# A nanobody against a Fis family transcriptional regulator

The target is a Fis family transcriptional regulator from the Terrabacteria group.

Target sequence: MTRRRYPVLTRDPITGGELIVTRLEGPESGVVIEGEFTLGWIARLTPDQLDFVGVLVRNRGNVQKVAVELGVAYNTARARLDDIVTSLGGAPDAEPPAPPPAPGPSRIDVLQRLRDGEIDFQTAMRLIEEGRR

Starting nanobody, numbered sequentially along its chain: QVQLQESGGGLVQPGGSLRLSCAASGDLSNLLAVGWYRQAPGHQRELVAVKAVSGRIKYTESVKGRFTISRDNARKMVYLQMNSLKPEDTAVYYCNAIILVPRGTFGDAYHYWGQGTQVTVSS

Predicted complex (target, then binder):
Amino acid sequence: MTRRRYPVLTRDPITGGELIVTRLEGPESGVVIEGEFTLGWIARLTPDQLDFVGVLVRNRGNVQKVAVELGVAYNTARARLDDIVTSLGGAPDAEPPAPPPAPGPSRIDVLQRLRDGEIDFQTAMRLIEEGRR
Amino acid sequence: QVQLQESGGGLVQPGGSLRLSCAASGDLSNLLAVGWYRQAPGHQRELVAVKAVSGRIKYTESVKGRFTISRDNARKMVYLQMNSLKPEDTAVYYCNAIILVPRGTFGDAYHYWGQGTQVTVSS
């Protein structure tokens, strides 16, 4: 007998505080997982903010398209995004971030060079340990 | 929409008893919990008792052992039996229903309230 399923609440509806997940079930496998689990960053956002995140991802991060889909002004959509960024512990975008430093050889690249005979084993291990030095 | 109507309030002497009733109507298909709150003059509304649809019940500490929340699903009624009443129990008592409201992938909760019923315990 299949029970009716409802969208999950992300906040305690009585206190406004945290909800703890104590039981998860996998309906196909029949697995039951019991414990105390948090909802993580999902719990930091309101349901409206969570819906906005879904809209944002569906529009590939294009805030103008989000504004059109939601029927709001661009600055309104931008402000909602800034609020979400703040709630997740980031800073609103005031300046493009500096380009990241050029990465050193990736571990994959170092291992390929070792396999190709361009460097010996001691050199490869040194590069991996230095993390790009 | 959900509508709630309380009844059963009144004046009672200390140590007396009252039974509050709450008639619920409207769409209760997504009900999460029912409860009773109270508000004395000059104070914020506070939880008295809540009963989740799972059957779990929580009381505020000052009423444990004296008050009992119950629900009759067939009649759409919520009750609060109040025994050993004290002057500090004097307040307007409100029936509450918490309804799950879908919002895309995640749910939200909406609180419905009755108009309130006055309970007065004479000192």

All structures here are computed, and each effect on binding is an estimate that no experiment has checked.

## The CDR3 loop

What does P102->Y + H111->K do to the starting design, the first baseline? Binder P102 only grazes target P7, while binder H111 hydrogen-bonds to the backbone of target P13.

The pair is predicted to be harmful, and the baseline stays. The variant has no reliable pose from which to read new contacts. Lysine may fail to reproduce histidine's hydrogen bond, or losing proline may loosen the loop, but this trial cannot separate the two.

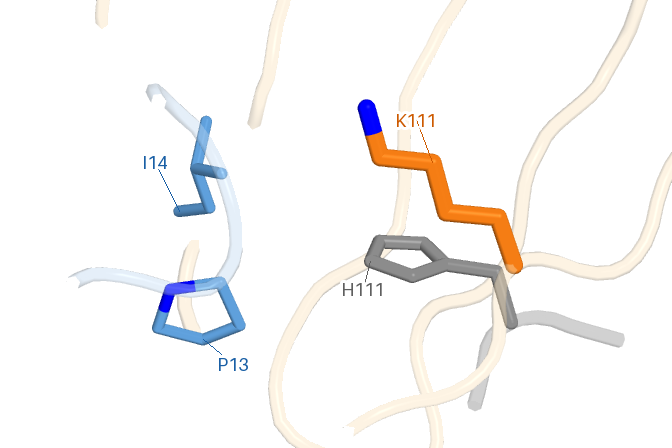
H111->K near target P13 and I14, with the old side chain gray, the new one orange and target residues blue. Only one of the repeated predictions is pictured each time, with dashes for its possible hydrogen bonds; the text follows the consensus of the predictions, so the two can differ.

How does R103->G fare? Binder R103 rests against target P47 and forms a salt bridge with target D48.

The swap is predicted to be harmless, with no clear gain, and is not adopted. G103 has no steady partner, while binder P102 now leans on target Y6. The salt bridge appears dispensable here, perhaps because water competes for such charges or because the new contact compensates.

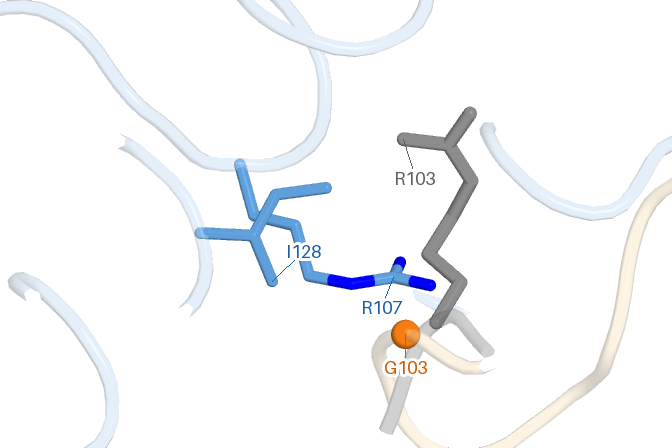
R103->G, with the old binder laid onto the new pose and target R107 and I128 drawn.

What follows from L100->Y + T105->F? Binder L100 lies against target Y6 and L9, and binder T105 just brushes target P7.

Together the swaps are predicted to strengthen binding, and both enter the baseline. Y100 keeps leucine's partners, adds packing against target P7 and hydrogen-bonds to its backbone. F105 settles on target G54, while binder N30 loses its contact with target Y6. Tyrosine offers both a packing surface and a hydrogen-bond donor, and a helical glycine leaves room for a phenyl ring, so either swap could account for the gain.

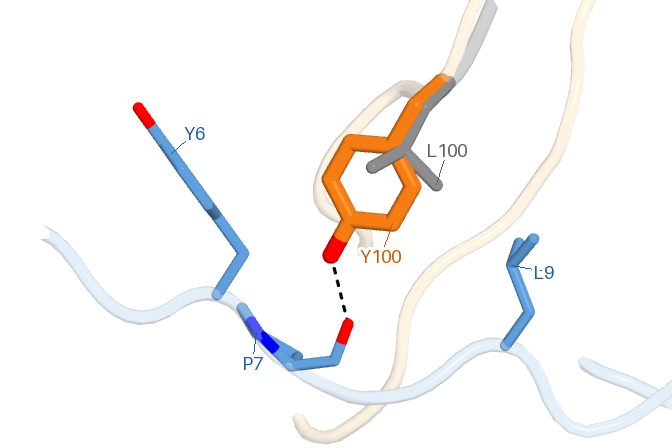
L100->Y beside target Y6, P7 and L9, with the old binder laid onto the new pose.

Does Y110->A make a difference? Binder Y110 has no lasting contact with the target.

It is predicted to be tolerated, leaving the design about level, and the baseline keeps tyrosine. Alanine makes no steady contact either, which suggests that the ring contributes little to this interface.

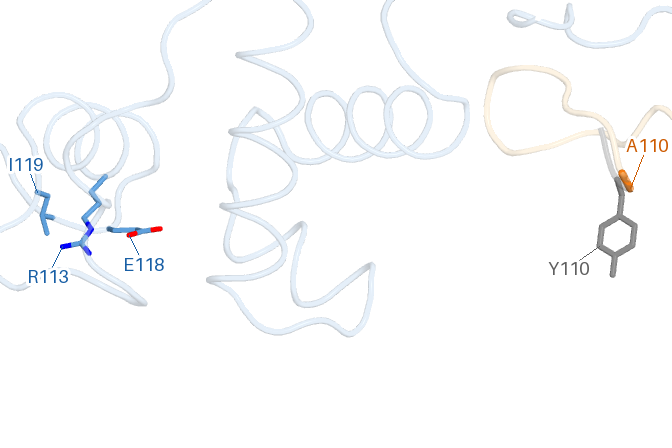
Y110->A, with target R113, E118 and I119 drawn.

## CDR1, CDR2 and the flanks of CDR3

What happens with V50->F + A109->N? Binder V50, in CDR2, touches target I14, and binder A109, in CDR3, sits against target P13.

This combination is predicted to be severely damaging and is dropped. No dependable pose emerges. Both swaps enlarge side chains that already meet the same target loop, so crowding is a plausible cause, though neither can be blamed alone.

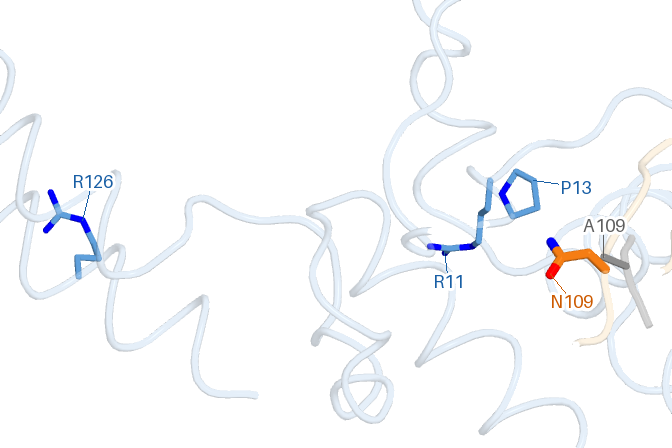
A109->N, with target R11, P13 and R126 drawn.

How does the design respond to L28->M? Binder L28, in CDR1, has no regular partner on the target.

The swap is predicted to be harmless but offers no advantage, so L28 stays. Methionine also finds no steady partner, and exchanging similar hydrophobic residues outside the contact surface probably changes little.

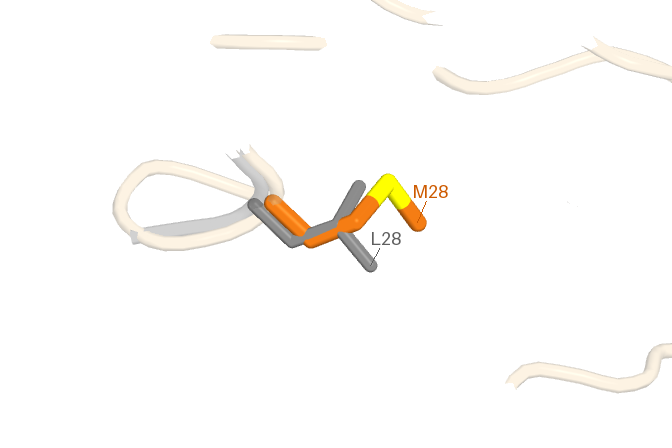
L28->M, with no target residue near enough to draw.

What comes of V50->A + I99->L? Binder V50 contacts target I14, whereas binder I99, in CDR3, makes no consistent contact.

The variant is superior by the score and becomes the baseline. A50 still touches target I14, and L99 remains unengaged. New contacts appear elsewhere: binder L32 with target P13, binder A33 with target I14, and binder K58 with target T15. A smaller residue at 50 may let the target loop nestle closer, which would fit the earlier result with phenylalanine, although L99 could be acting indirectly on CDR3.

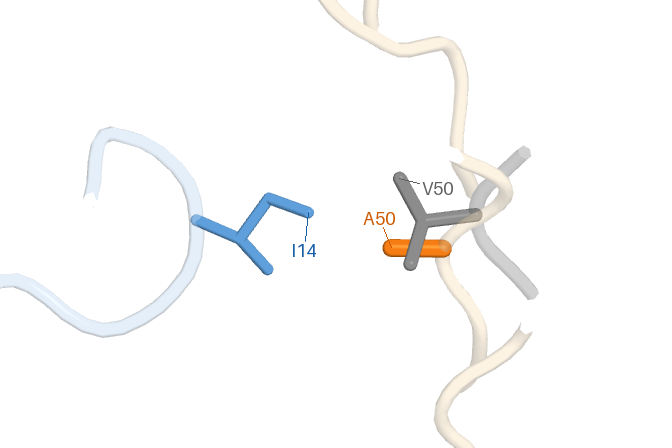
V50->A beside target I14.

## The middle of CDR3

What is the effect of F106->Y + G107->D? Binder F106 nests among target V8, T10, I42 and L50, and the backbone of binder G107 hydrogen-bonds to that of target V8.

The swaps are predicted to weaken binding greatly, and neither is kept. The variant cannot be placed with confidence. A hydroxyl may be unwelcome in that largely nonpolar pocket, or aspartate may obstruct the close approach of the backbones.

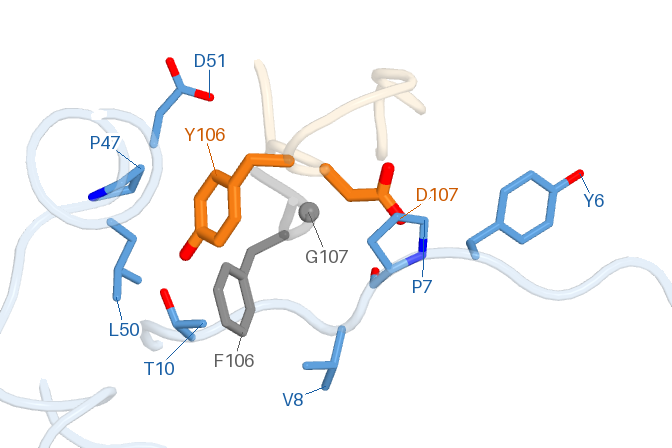
F106->Y + G107->D laid onto the earlier design's pose, among target Y6, P7, V8, T10, P47, L50 and D51.

And F106->L on its own? It replaces the binder ring lying among target V8, T10, I42 and L50 with a smaller hydrophobic group.

Leucine is inferior by the score, so F106 remains. L106 reaches target T10 and L50 but loses V8 and I42. Because this swap stands alone, it suggests that hydrophobicity is not enough and that the side chain must also fill the pocket.

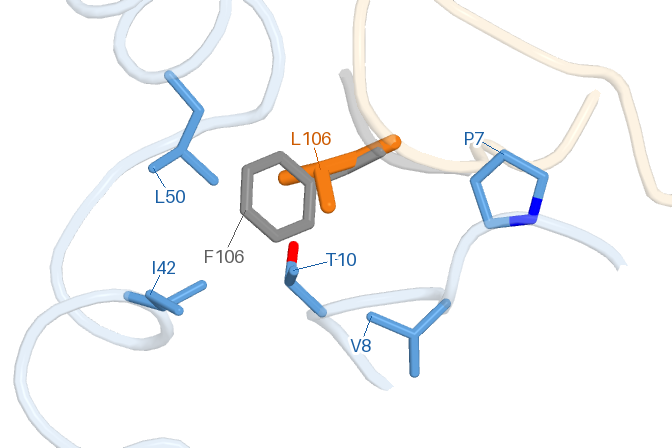
F106->L among target P7, V8, T10, I42 and L50.

Where does F105->W + F106->E lead? Binder F105 covers target G54, and binder F106 occupies the pocket formed by target V8, T10, I42 and L50.

The pair is predicted to be very harmful and is set aside. There is no trustworthy pose to inspect. Burying glutamate's charge among nonpolar residues is a likely cost, but tryptophan's bulk may contribute too.

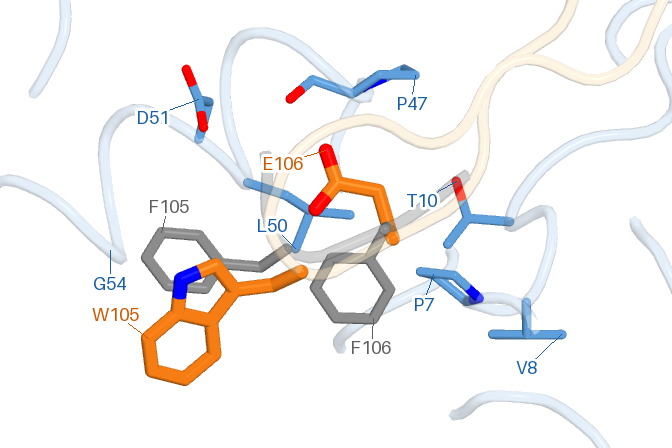
F105->W + F106->E, with target P7, V8, T10, P47, L50, D51 and G54 drawn.

## Along the target's N-terminal loop

How does L32->I + Y100->L compare with the baseline? Binder L32, in CDR1, meets target L9 and P13. Binder Y100 lies against target Y6, P7 and L9 and hydrogen-bonds to the P7 backbone.

These swaps are predicted to weaken binding, and the baseline holds. I32 only skims its partners, and L100 keeps target Y6 and L9 but loses P7 and the hydrogen bond. Binder I98 parts from target I14, and binder F106 from target V8. Binder N30 gains packing and a hydrogen bond with target Y6, and binder P102 meets target P7, apparently without making up the loss. The result fits a useful role for Y100, though isoleucine's different branching may also matter.

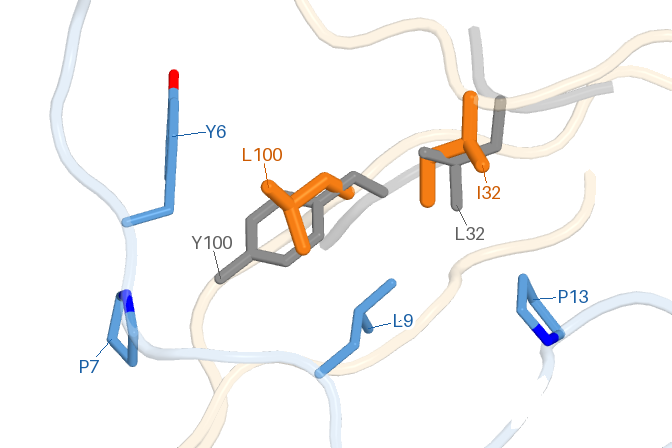
L32->I + Y100->L beside target Y6, P7, L9 and P13.

What does G107->Y do by itself? Binder G107 pairs with target V8 through a hydrogen bond between their backbones.

The swap is predicted to be highly damaging, so glycine stays. No convincing pose is found. Together with the earlier aspartate variant, this suggests that the position has little room for a side chain or needs a backbone shape that glycine adopts most easily.

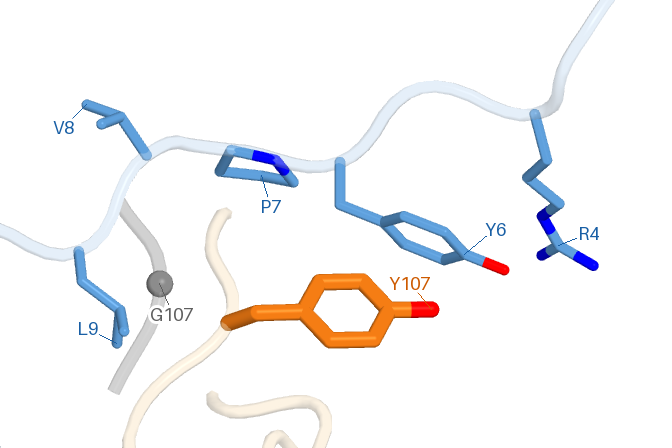
G107->Y laid onto the earlier design's pose, near target R4, Y6, P7, V8 and L9.

## CDR3 and CDR2 at the target's helix and loop

What about G104->K? Binder G104 makes only glancing contact with target D51, which lies in a helix.

This swap is predicted to be advantageous and joins the baseline. K104 lies along target D51 and V55 and makes a backbone hydrogen bond to D51, while binder R103 also comes to rest against D51. Lysine's long hydrocarbon stem probably supplies packing that glycine cannot. Its positive charge is close to that of target R58, a possible penalty that the new contacts seem to outweigh.

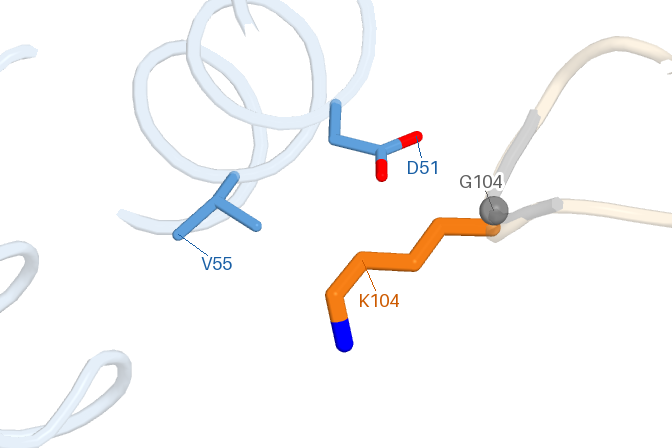
G104->K beside target D51 and V55.

Does A52->V + Y110->A shift the balance? Neither binder A52, in CDR2, nor binder Y110, in CDR3, has a steady target contact.

The pair is predicted to be tolerated, without real benefit, and is not carried forward. V52 lightly brushes target I14, A110 stays unengaged, and binder K58 loses target T15. These changes may cancel, or each may simply matter little.

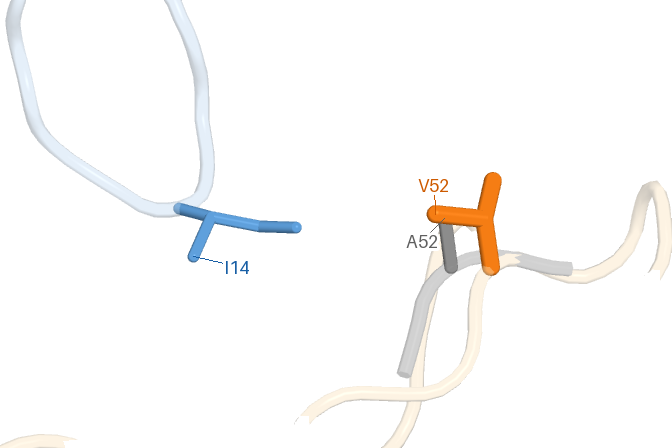
A52->V beside target I14.

What results from F105->R + A109->D? Binder F105 now spreads over target D51, G54 and V55, and binder A109 rests on target P13.

The variant is far inferior by the score, leaving the baseline unchanged. Its pose is too uncertain to assign contacts. Both swaps put a charge where a nonpolar side chain packed, and arginine might also be repelled by target R58, but their separate effects are unknown.

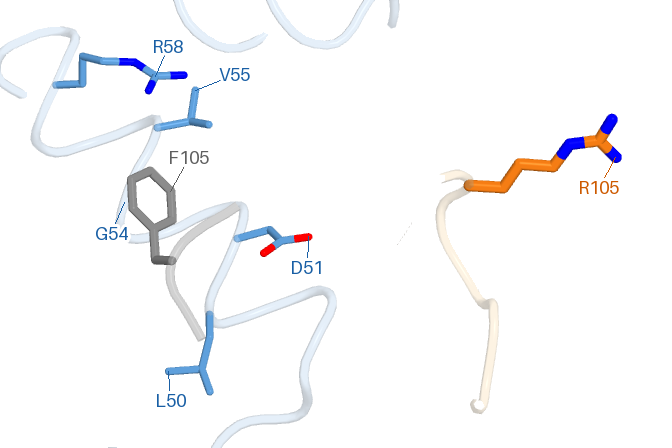
F105->R laid onto the earlier design's pose, near target L50, D51, G54, V55 and R58.

## The whole interface

The best design carries V50->A + I99->L + L100->Y + G104->K + T105->F. It is far superior to the start by the score, and its interface is predicted with moderate confidence.

Final sequence: QVQLQESGGGLVQPGGSLRLSCAASGDLSNLLAVGWYRQAPGHQRELVAAKAVSGRIKYTESVKGRFTISRDNARKMVYLQMNSLKPEDTAVYYCNAILYVPRKFFGDAYHYWGQGTQVTVSS

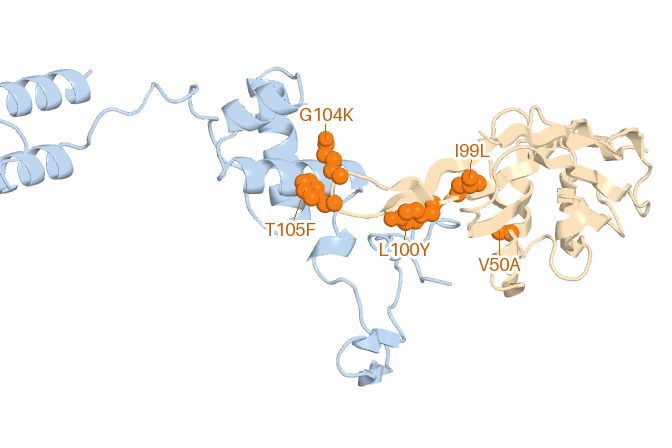
The final complex, with the target pale blue, the binder pale orange and side chains that differ from the start as orange spheres.

The predictions favor a CDR3 that spans the target's N-terminal loop and its helical surface. The clearest preferences, each isolated by a single swap, are phenylalanine at binder 106 to fill the pocket of target V8, T10, I42 and L50, glycine at 107 to pair with the target V8 backbone, and lysine over glycine at 104 to reach target D51 and V55. Paired swaps also support tyrosine at 100, against target Y6, P7 and L9, and phenylalanine at 105, over target G54.

Around target P13 and I14, the predictions favor a close, mostly nonpolar fit: alanine at binder 50 and 109, leucine at 32, and the hydrogen-bonding histidine at 111, all inferred from paired swaps. Binder A33, I98 and framework Y37 and L47 line this patch in the model but are untested. Binder 28, 52, 103 and 110 accept the swaps tried with little predicted effect. The changes to avoid are a smaller side chain at 106 or a bulky one at 107 and, less certainly, added bulk at 50 and polar or charged groups at 105, 106 and 109.